The surface this antibody covers is mostly helical, with charged side chains along one stretch, small and oily ones beside them, and a few loop residues at the edges. It belongs to a green plant protein that contains a DC-UbP/UBTD2 N-terminal domain.

Here is the target sequence, which may be just one domain of that protein: MGCAGSTPAKGDGNVKKIRKPKPWKHPQPITKSQLVQMREEFWDTAPHYGGRKEIWDALRAASEADLTLAQAIVDSAGVIVQNADLTICYDERGAKYELPKYVLSEPTNIIRDS

And here is the starting Fv, with its heavy and light variable domains: VH: DVQLQESGPGLVKPSQSLSLTCSVTGYSITGDAYFNWIRQFPGNKLEWMGYIFFGVLISYNPSLKNRVSITRDTSKNQFFLKLNSVTAEDTARYYCTRQKRGKAYWGQGTLVTVSA VL: DIVMTQSQKFMSTSVGDRVSITCKASQNIENKLAWYQQKPGQSPKLLIYSASNRFTGVPDRFTGSGSGTDFTLTINNMKSEDLADYFCQQDFSSPTTFGAGTKLELK

Predicted starting complex, target first:
Amino acid sequence: MGCAGSTPAKGDGNVKKIRKPKPWKHPQPITKSQLVQMREEFWDTAPHYGGRKEIWDALRAASEADLTLAQAIVDSAGVIVQNADLTICYDERGAKYELPKYVLSEPTNIIRDS
Amino acid sequence: DVQLQESGPGLVKPSQSLSLTCSVTGYSITGDAYFNWIRQFPGNKLEWMGYIFFGVLISYNPSLKNRVSITRDTSKNQFFLKLNSVTAEDTARYYCTRQKRGKAYWGQGTLVTVSA
Amino acid sequence: DIVMTQSQKFMSTSVGDRVSITCKASQNIENKLAWYQQKPGQSPKLLIYSASNRFTGVPDRFTGSGSGTDFTLTINNMKSEDLADYFCQQDFSSPTTFGAGTKLELK
């Protein structure tokens, strides 16, 4: 998967302040352990399809930080935010970064492991 | 100028854990940089062990599996390496580094010997 | 993992010579290649980053070239202080990996 279509203009980002995704349900209830595994697989594979290593790492760092720190990371790394919940972002060269909700927040139907 | 200094015990017994500290001056460990642990074996082979990025994102070399952990103390501007279940094959000089946009600074390194 | 190959482990040279050290990546790494110098008892010191950019304080007799899979570090007018081990490193994909090194020796 590479970047397809148009490149957004630099400094033309529509979103300045990020937020968590709205509450959502996974199609099937999953455990925390399964969620962790899904997240690791995503972060291991997505960079192979395009984008820059530093931007992917910044987005991963933001996904693991509280909202205040995540905002600082996104701003410092020069991530251009399309969707306030970080599900769609770009870099200054126009590469597109799509993040599934499961790397950004827990679904409401998560199963506790114990 | 960024300075990094490794510290910790130089001798560790097999099956125990090796624990090291990297003390950083001149740059915050929560900044826009990768802070790495890299070791150099006898015979000069270099192996990246893992990093902390922005003080929050931690990543490990898959070759170390579940043996390695990296943690931090932002109030002291330090980050730490713990390597569990060591053997003689973990004998190496351990370095901490800071990398930002290709530019890199290395500590002096500390020799850790794993021996009975 | 991306394998970095430095095919010559040792190179014999003389002061004043032009020396070329090669590094080959097992896949395209663009220009995400660094060169390090290491003298006995010292930590590695960055010489070249992004394949061709000299790091601060590195003499201009050190030049890096190449892109993709084939990279070269060239030392013009070799000096005795340049006798050291030289390593390449890729930082294109995780885990970052290093070549096995090339040791420069006097003839």

Numbering runs sequentially along each chain, without any antibody scheme. All structures and outcomes here are computational predictions, based on how a model judges the interface, and none is measured. Each design is built on the baseline, meaning the best design so far, and compared with it.

We begin with two replacements, Y to F at heavy position 34 and D to N at light position 91. Heavy Y34, in CDR-H1, hydrogen bonds to target K53 and D57, and light D91, in CDR-L3, forms a salt bridge with that lysine. The design is far less likely to bind, by the model, which finds no convincing placement for it. Losing a hydroxyl and a charge probably strips polar anchors, though we cannot divide the blame.

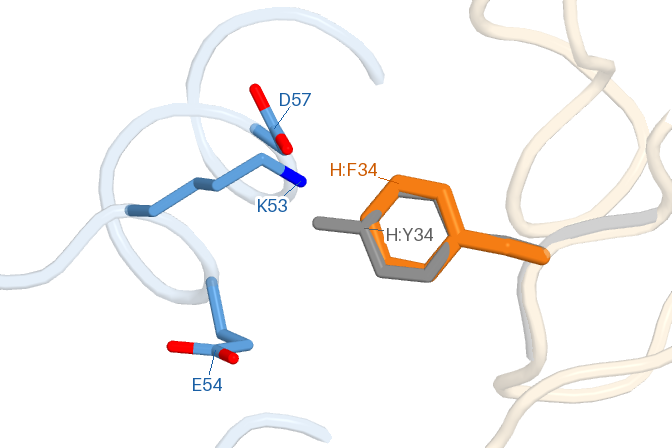
Heavy Y to F at position 34, laid onto the baseline pose by target K53, E54 and D57, with the old side chain gray, the new orange and the target blue. These views use one predicted model apiece and draw its polar contacts as dashes; the text goes by what most predictions agree on, which may be fewer bonds.

Next come D to G at heavy position 32 and Y to W at heavy position 51, in CDR-H2. The aspartate only grazes target S76, and the tyrosine grazes target D57. Predicted affinity rises, and this becomes the baseline. Heavy W51 packs against D57, heavy G32 brushes target E54 and S76, and heavy F54 gains contact with target A61. The larger ring may fill a gap, or removing an acid may suit this acidic surface.

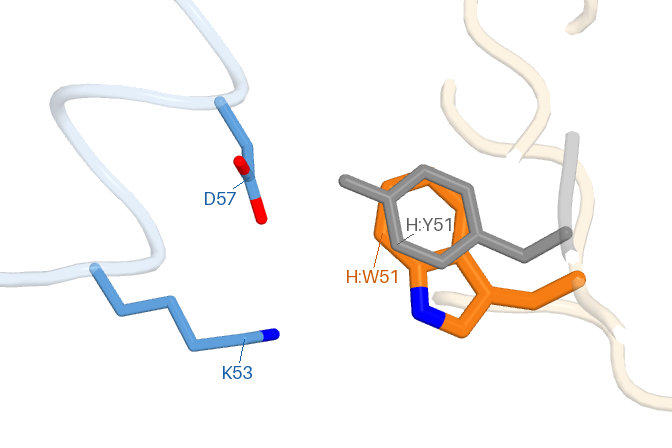
Heavy Y to W at position 51, with target K53 and D57.

Staying in CDR-H2, we try F to H at heavy position 53 and L to W at heavy position 57. The phenylalanine rests on target D57 and A58, the leucine on target D57, R60 and A61. Binding is predicted to be much weaker, and no reliable complex emerges. A more polar ring, a bulkier neighbor, or both may spoil the fit against the helix.

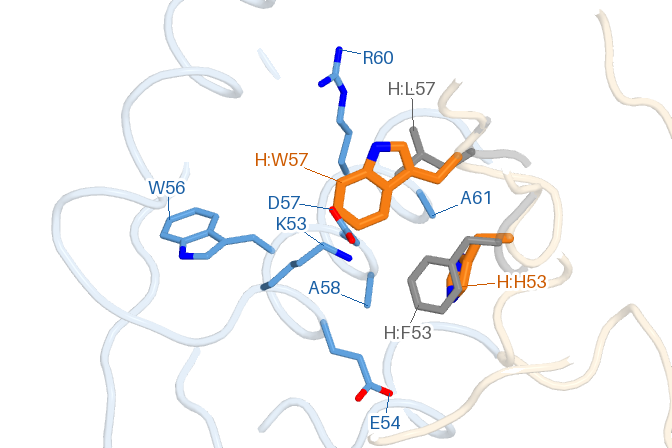
Heavy F to H at position 53 and L to W at position 57, overlaid on the baseline pose near target D57, A58, R60 and A61.

Now take F to H at heavy position 54 with R to N at heavy position 101, in CDR-H3. Heavy F54 lies against target A58, A61, I73 and S76, while heavy R101 makes a salt bridge with target E54, close to the like-charged target R52. The pair is computed to be unfavorable. The histidine keeps only I73, and the asparagine holds no lasting contact. Either loss could be responsible.

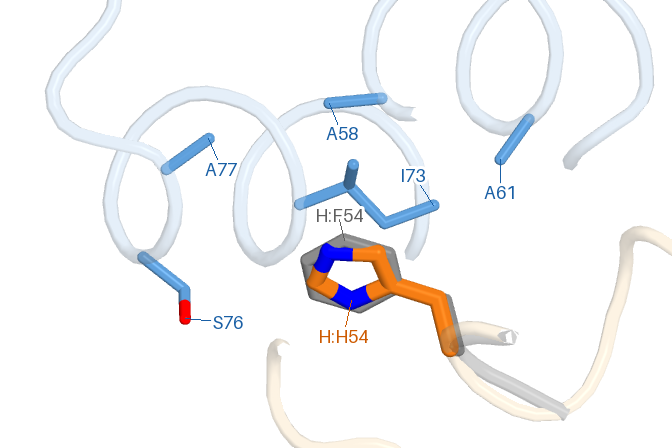
Heavy F to H at position 54, with target A58, A61, I73, S76 and A77.

What about Y to K at heavy position 34? In this baseline the tyrosine packs on target D57 and hydrogen bonds to it. Predicted affinity falls steeply, leaving no trustworthy pose. Lysine might seem a natural partner for aspartate, but its flexible chain apparently cannot substitute for a rigid ring carrying a hydroxyl.

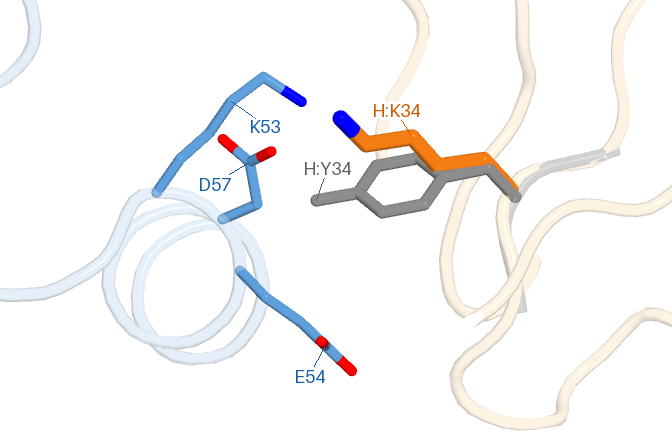
Heavy Y to K at position 34, placed on the baseline pose beside target K53, E54 and D57.

The next design has G to S at heavy position 31 and W to Y at heavy position 51. The glycine has no regular partner, and the tryptophan leans on target D57. By the model, binding becomes far less likely, and the placement is uncertain. Since the starting antibody docks with tyrosine here, the smaller ring may not be the whole story. Serine could also disturb the shape of CDR-H1.

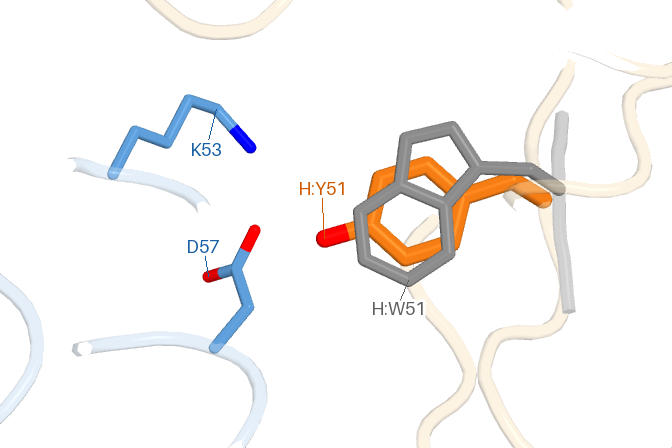
Heavy W to Y at position 51, with target K53 and D57.

Consider F to G at heavy position 54, removing the ring that lies on target A58, A61, I73 and S76. This design is predicted to bind more tightly, and we carry it forward. The glycine merely skims target L69 and I73, and heavy V56 loses target A61. But heavy T30 now packs on L69, heavy G32 makes a backbone hydrogen bond with S76, and heavy Y34 packs on target E54. The ring was probably keeping CDR-H1 from settling in.

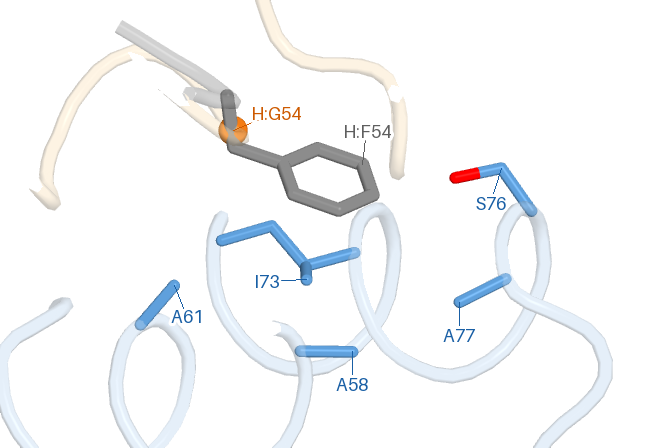
Heavy F to G at position 54, with target A58, A61, I73, S76 and A77.

Next door we try F to K at heavy position 53, where the ring now spans target E54, D57, A58 and A61. The replacement is computed to be strongly unfavorable, with no dependable docking. Despite the nearby acids, this spot seems to need a flat, nonpolar face more than a positive charge.

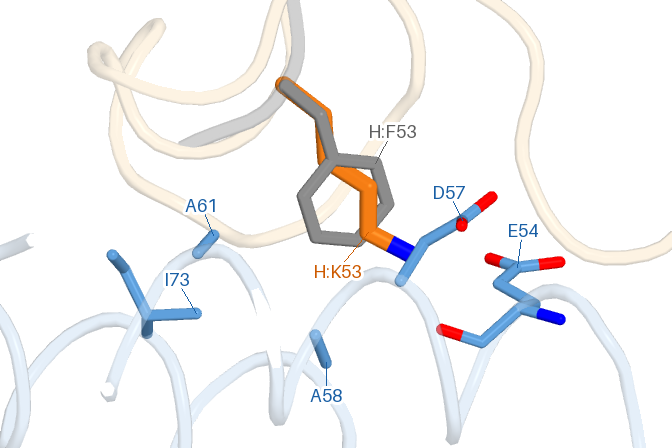
Heavy F to K at position 53, set on the baseline pose among target E54, D57, A58 and A61.

Now we combine V to H at heavy position 56 with R to W at heavy position 101. The valine touches target E64 and L69. The arginine lies against target R52, forms a salt bridge with target E92, and hydrogen bonds with target E54 and the backbone of target A77. Predicted affinity drops sharply.

The antibody shifts. Heavy H56 packs on target A61, E64 and A65 and hydrogen bonds to E64, heavy W101 packs on target R52, E54 and I55, and heavy W51 leaves target D57. The new contacts apparently do not make up for those given up.

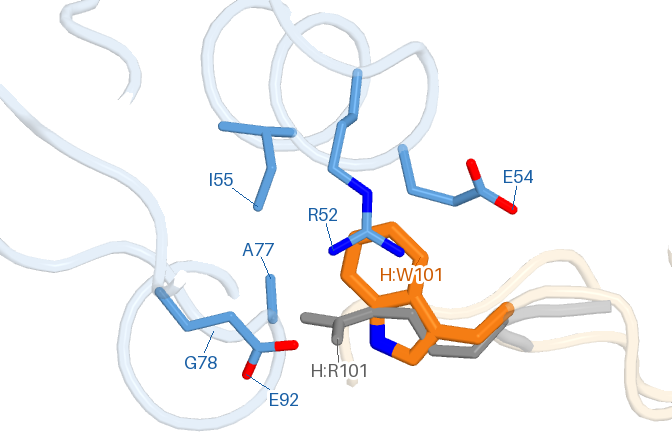
Heavy R to W at position 101, with target R52, E54, I55, A77 and E92.

Back in CDR-H1, we make G to H at heavy position 32, whose backbone hydrogen bonds to target S76. The model makes this design much less likely to bind and cannot place it with confidence. A side chain probably obstructs the close approach that the backbone bond needs.

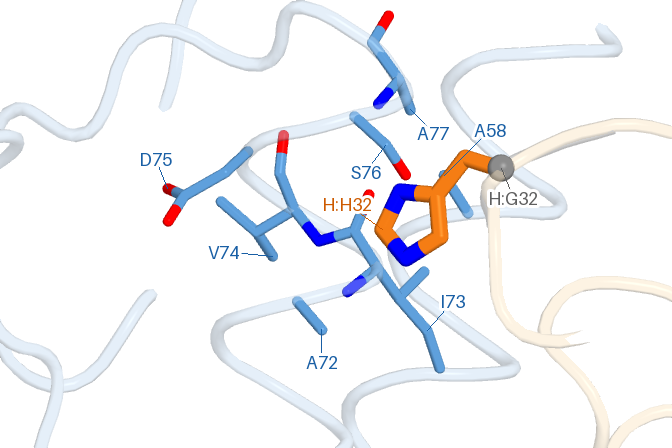
Heavy G to H at position 32, overlaid on the baseline pose near target I73, S76 and A77.

Then comes F to R at heavy position 53, again replacing the ring over target E54, D57, A58 and A61. Much weaker binding is predicted, without a credible complex. Arginine has a flat tip, but like lysine it is charged and flexible, and likely a poor cover for the alanines.

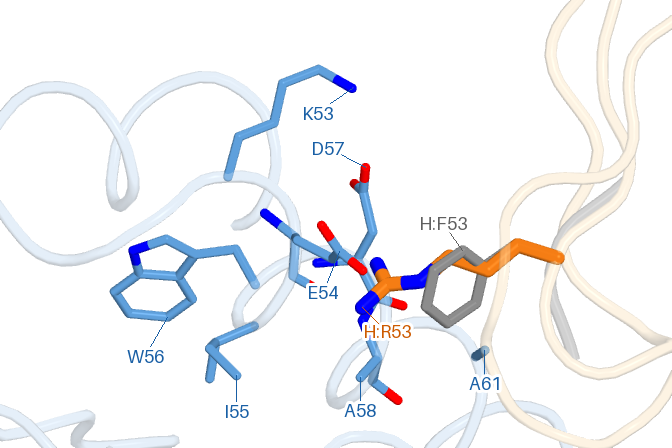
Heavy F to R at position 53, laid onto the baseline pose by target E54, D57, A58 and A61.

In CDR-H3 we try G to D at heavy position 102, a residue with no consistent target contact. The replacement is computed to be favorable and joins the baseline. The aspartate hardly reaches target E54, but neighboring heavy R101 gains a salt bridge with that glutamate, while heavy Y34 loses a hydrogen bond to target K53. The benefit may be indirect, with the aspartate steadying the loop that presents the arginine.

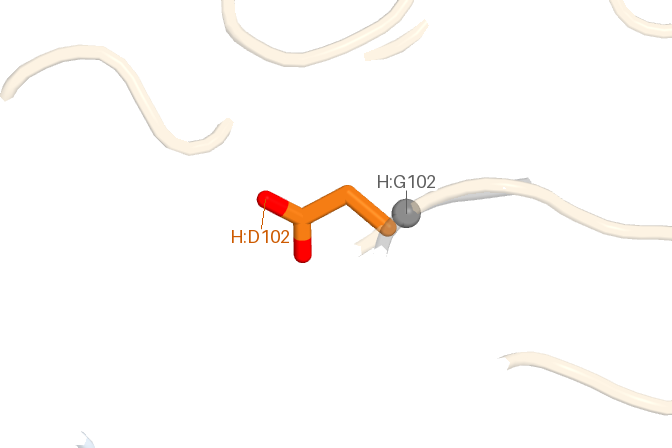
Heavy G to D at position 102, with no target residue near enough to draw.

Now G to D at heavy position 32, the glycine bonded through its backbone to target S76. Predicted affinity plunges, and no clear pose is found. The starting antibody carries this very aspartate, so context matters. With CDR-H1 seated against S76, there is presumably no longer room for it.

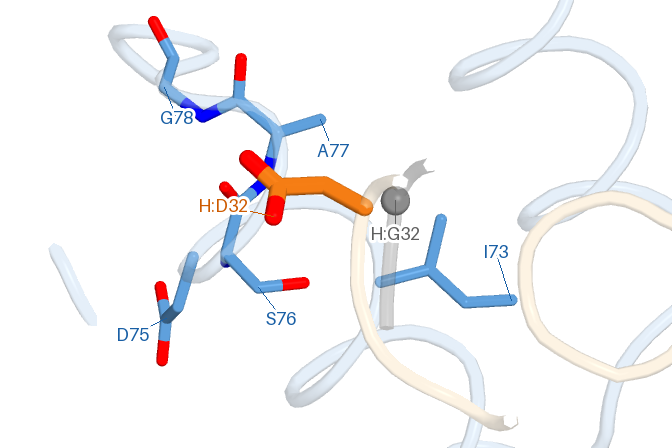
Heavy G to D at position 32, placed on the baseline pose near target D75, S76 and A77.

We turn to R to G at heavy position 101. Here the arginine bridges to target E54 and E92 and hydrogen bonds to the backbone of target A77. The design is predicted to bind more weakly. Only a backbone hydrogen bond to E54 survives, which suggests that the side chain's bonds outweigh any repulsion from nearby target R52.

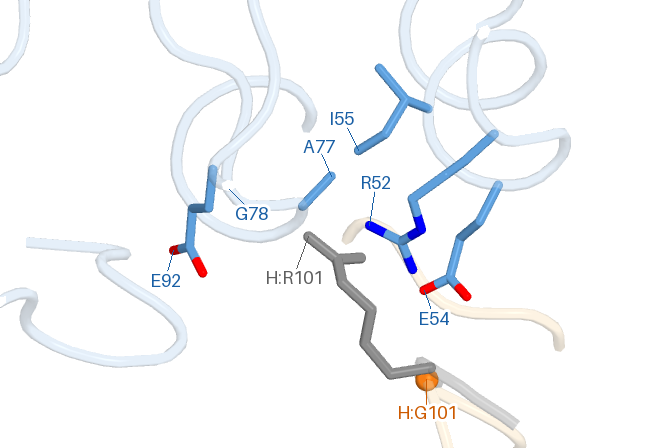
Heavy R to G at position 101, with target R52, E54, A77 and E92.

Another pairing is Y to F at heavy position 34 with V to A at heavy position 56. The tyrosine packs on target E54 and D57 and hydrogen bonds to the latter, and the valine covers target E64 and L69. Together the replacements are computed to be highly unfavorable, and the docking is unresolved. The missing hydroxyl is again a suspect, but reduced packing at heavy position 56 could contribute.

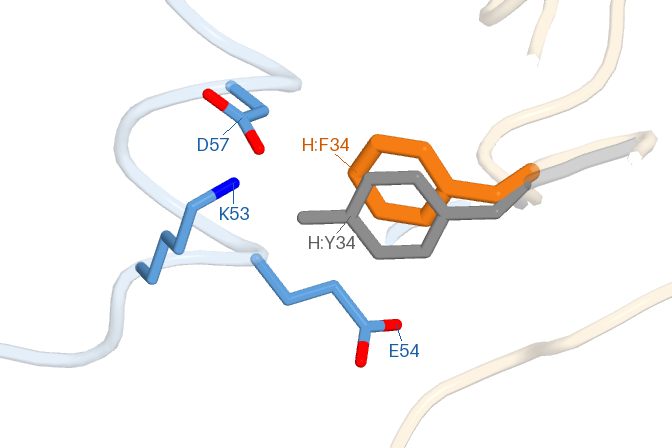
Heavy Y to F at position 34, set on the baseline pose beside target K53, E54 and D57.

Suppose we make F to W at heavy position 53, keeping an aromatic residue over target E54, D57, A58 and A61. Binding is far less likely, by the model, with no settled arrangement. Aromatic character alone seems insufficient, perhaps because the larger ring crowds the helix.

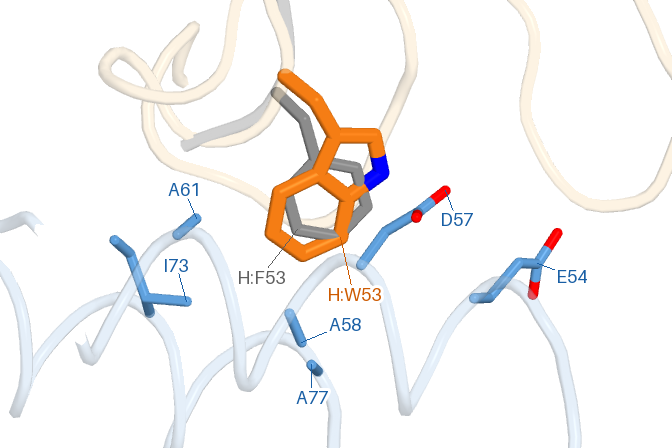
Heavy F to W at position 53, with target E54, D57, A58, A61 and I73.

We also try Y to N at heavy position 34 with R to S at heavy position 101. The tyrosine holds target E54 and D57, and the arginine reaches target E54, A77 and E92. Predicted affinity falls a long way, and the model offers no firm pose. Both new side chains are polar, but probably too short to make the original bonds.

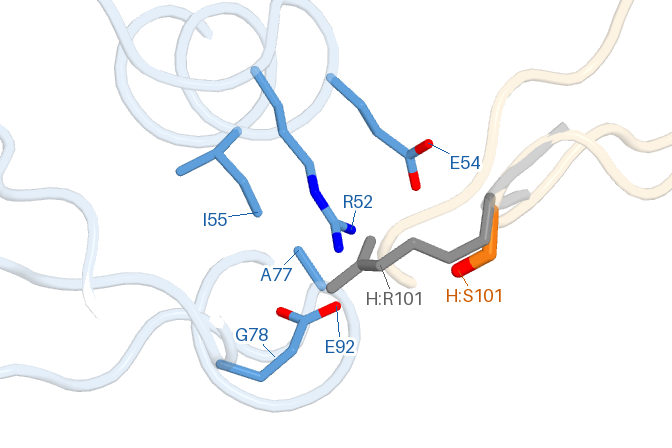
Heavy R to S at position 101, overlaid on the baseline pose near target R52, E54, A77 and E92.

The best design overall therefore carries four heavy chain replacements: D to G at position 32, Y to W at position 51, F to G at position 54 and G to D at position 102. It is predicted to bind much more tightly than the start, with a confidently modelled interface.

Here is its sequence: VH: DVQLQESGPGLVKPSQSLSLTCSVTGYSITGGAYFNWIRQFPGNKLEWMGWIFGGVLISYNPSLKNRVSITRDTSKNQFFLKLNSVTAEDTARYYCTRQKRDKAYWGQGTLVTVSA VL: DIVMTQSQKFMSTSVGDRVSITCKASQNIENKLAWYQQKPGQSPKLLIYSASNRFTGVPDRFTGSGSGTDFTLTINNMKSEDLADYFCQQDFSSPTTFGAGTKLELK

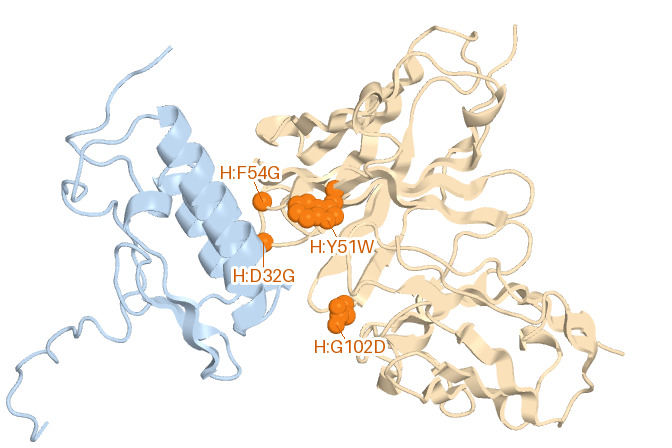
The whole final complex, target pale blue and antibody pale orange, with side chains that differ from the start as orange spheres.

So what does this target want? Around target E54 and D57, the predictions favor shaped packing from the heavy chain: a tyrosine at heavy position 34 that can hydrogen bond to D57, and a phenylalanine at heavy position 53 that also covers target A58 and A61. Heavy W51 and L57 pack alongside, and heavy T30 and V56 meet target L69, though none of these is tested alone.

The predictions also favor arginine at heavy position 101 to reach target E54 and E92, with aspartate beside it at heavy position 102. Glycines at heavy positions 32 and 54 appear to let the loops approach target S76, whose backbone also bonds to heavy K100. The predictions argue against adding bulk at heavy position 32, changing the size or polarity of heavy F53, or trading the central rings for positive charges just because the target has acids nearby.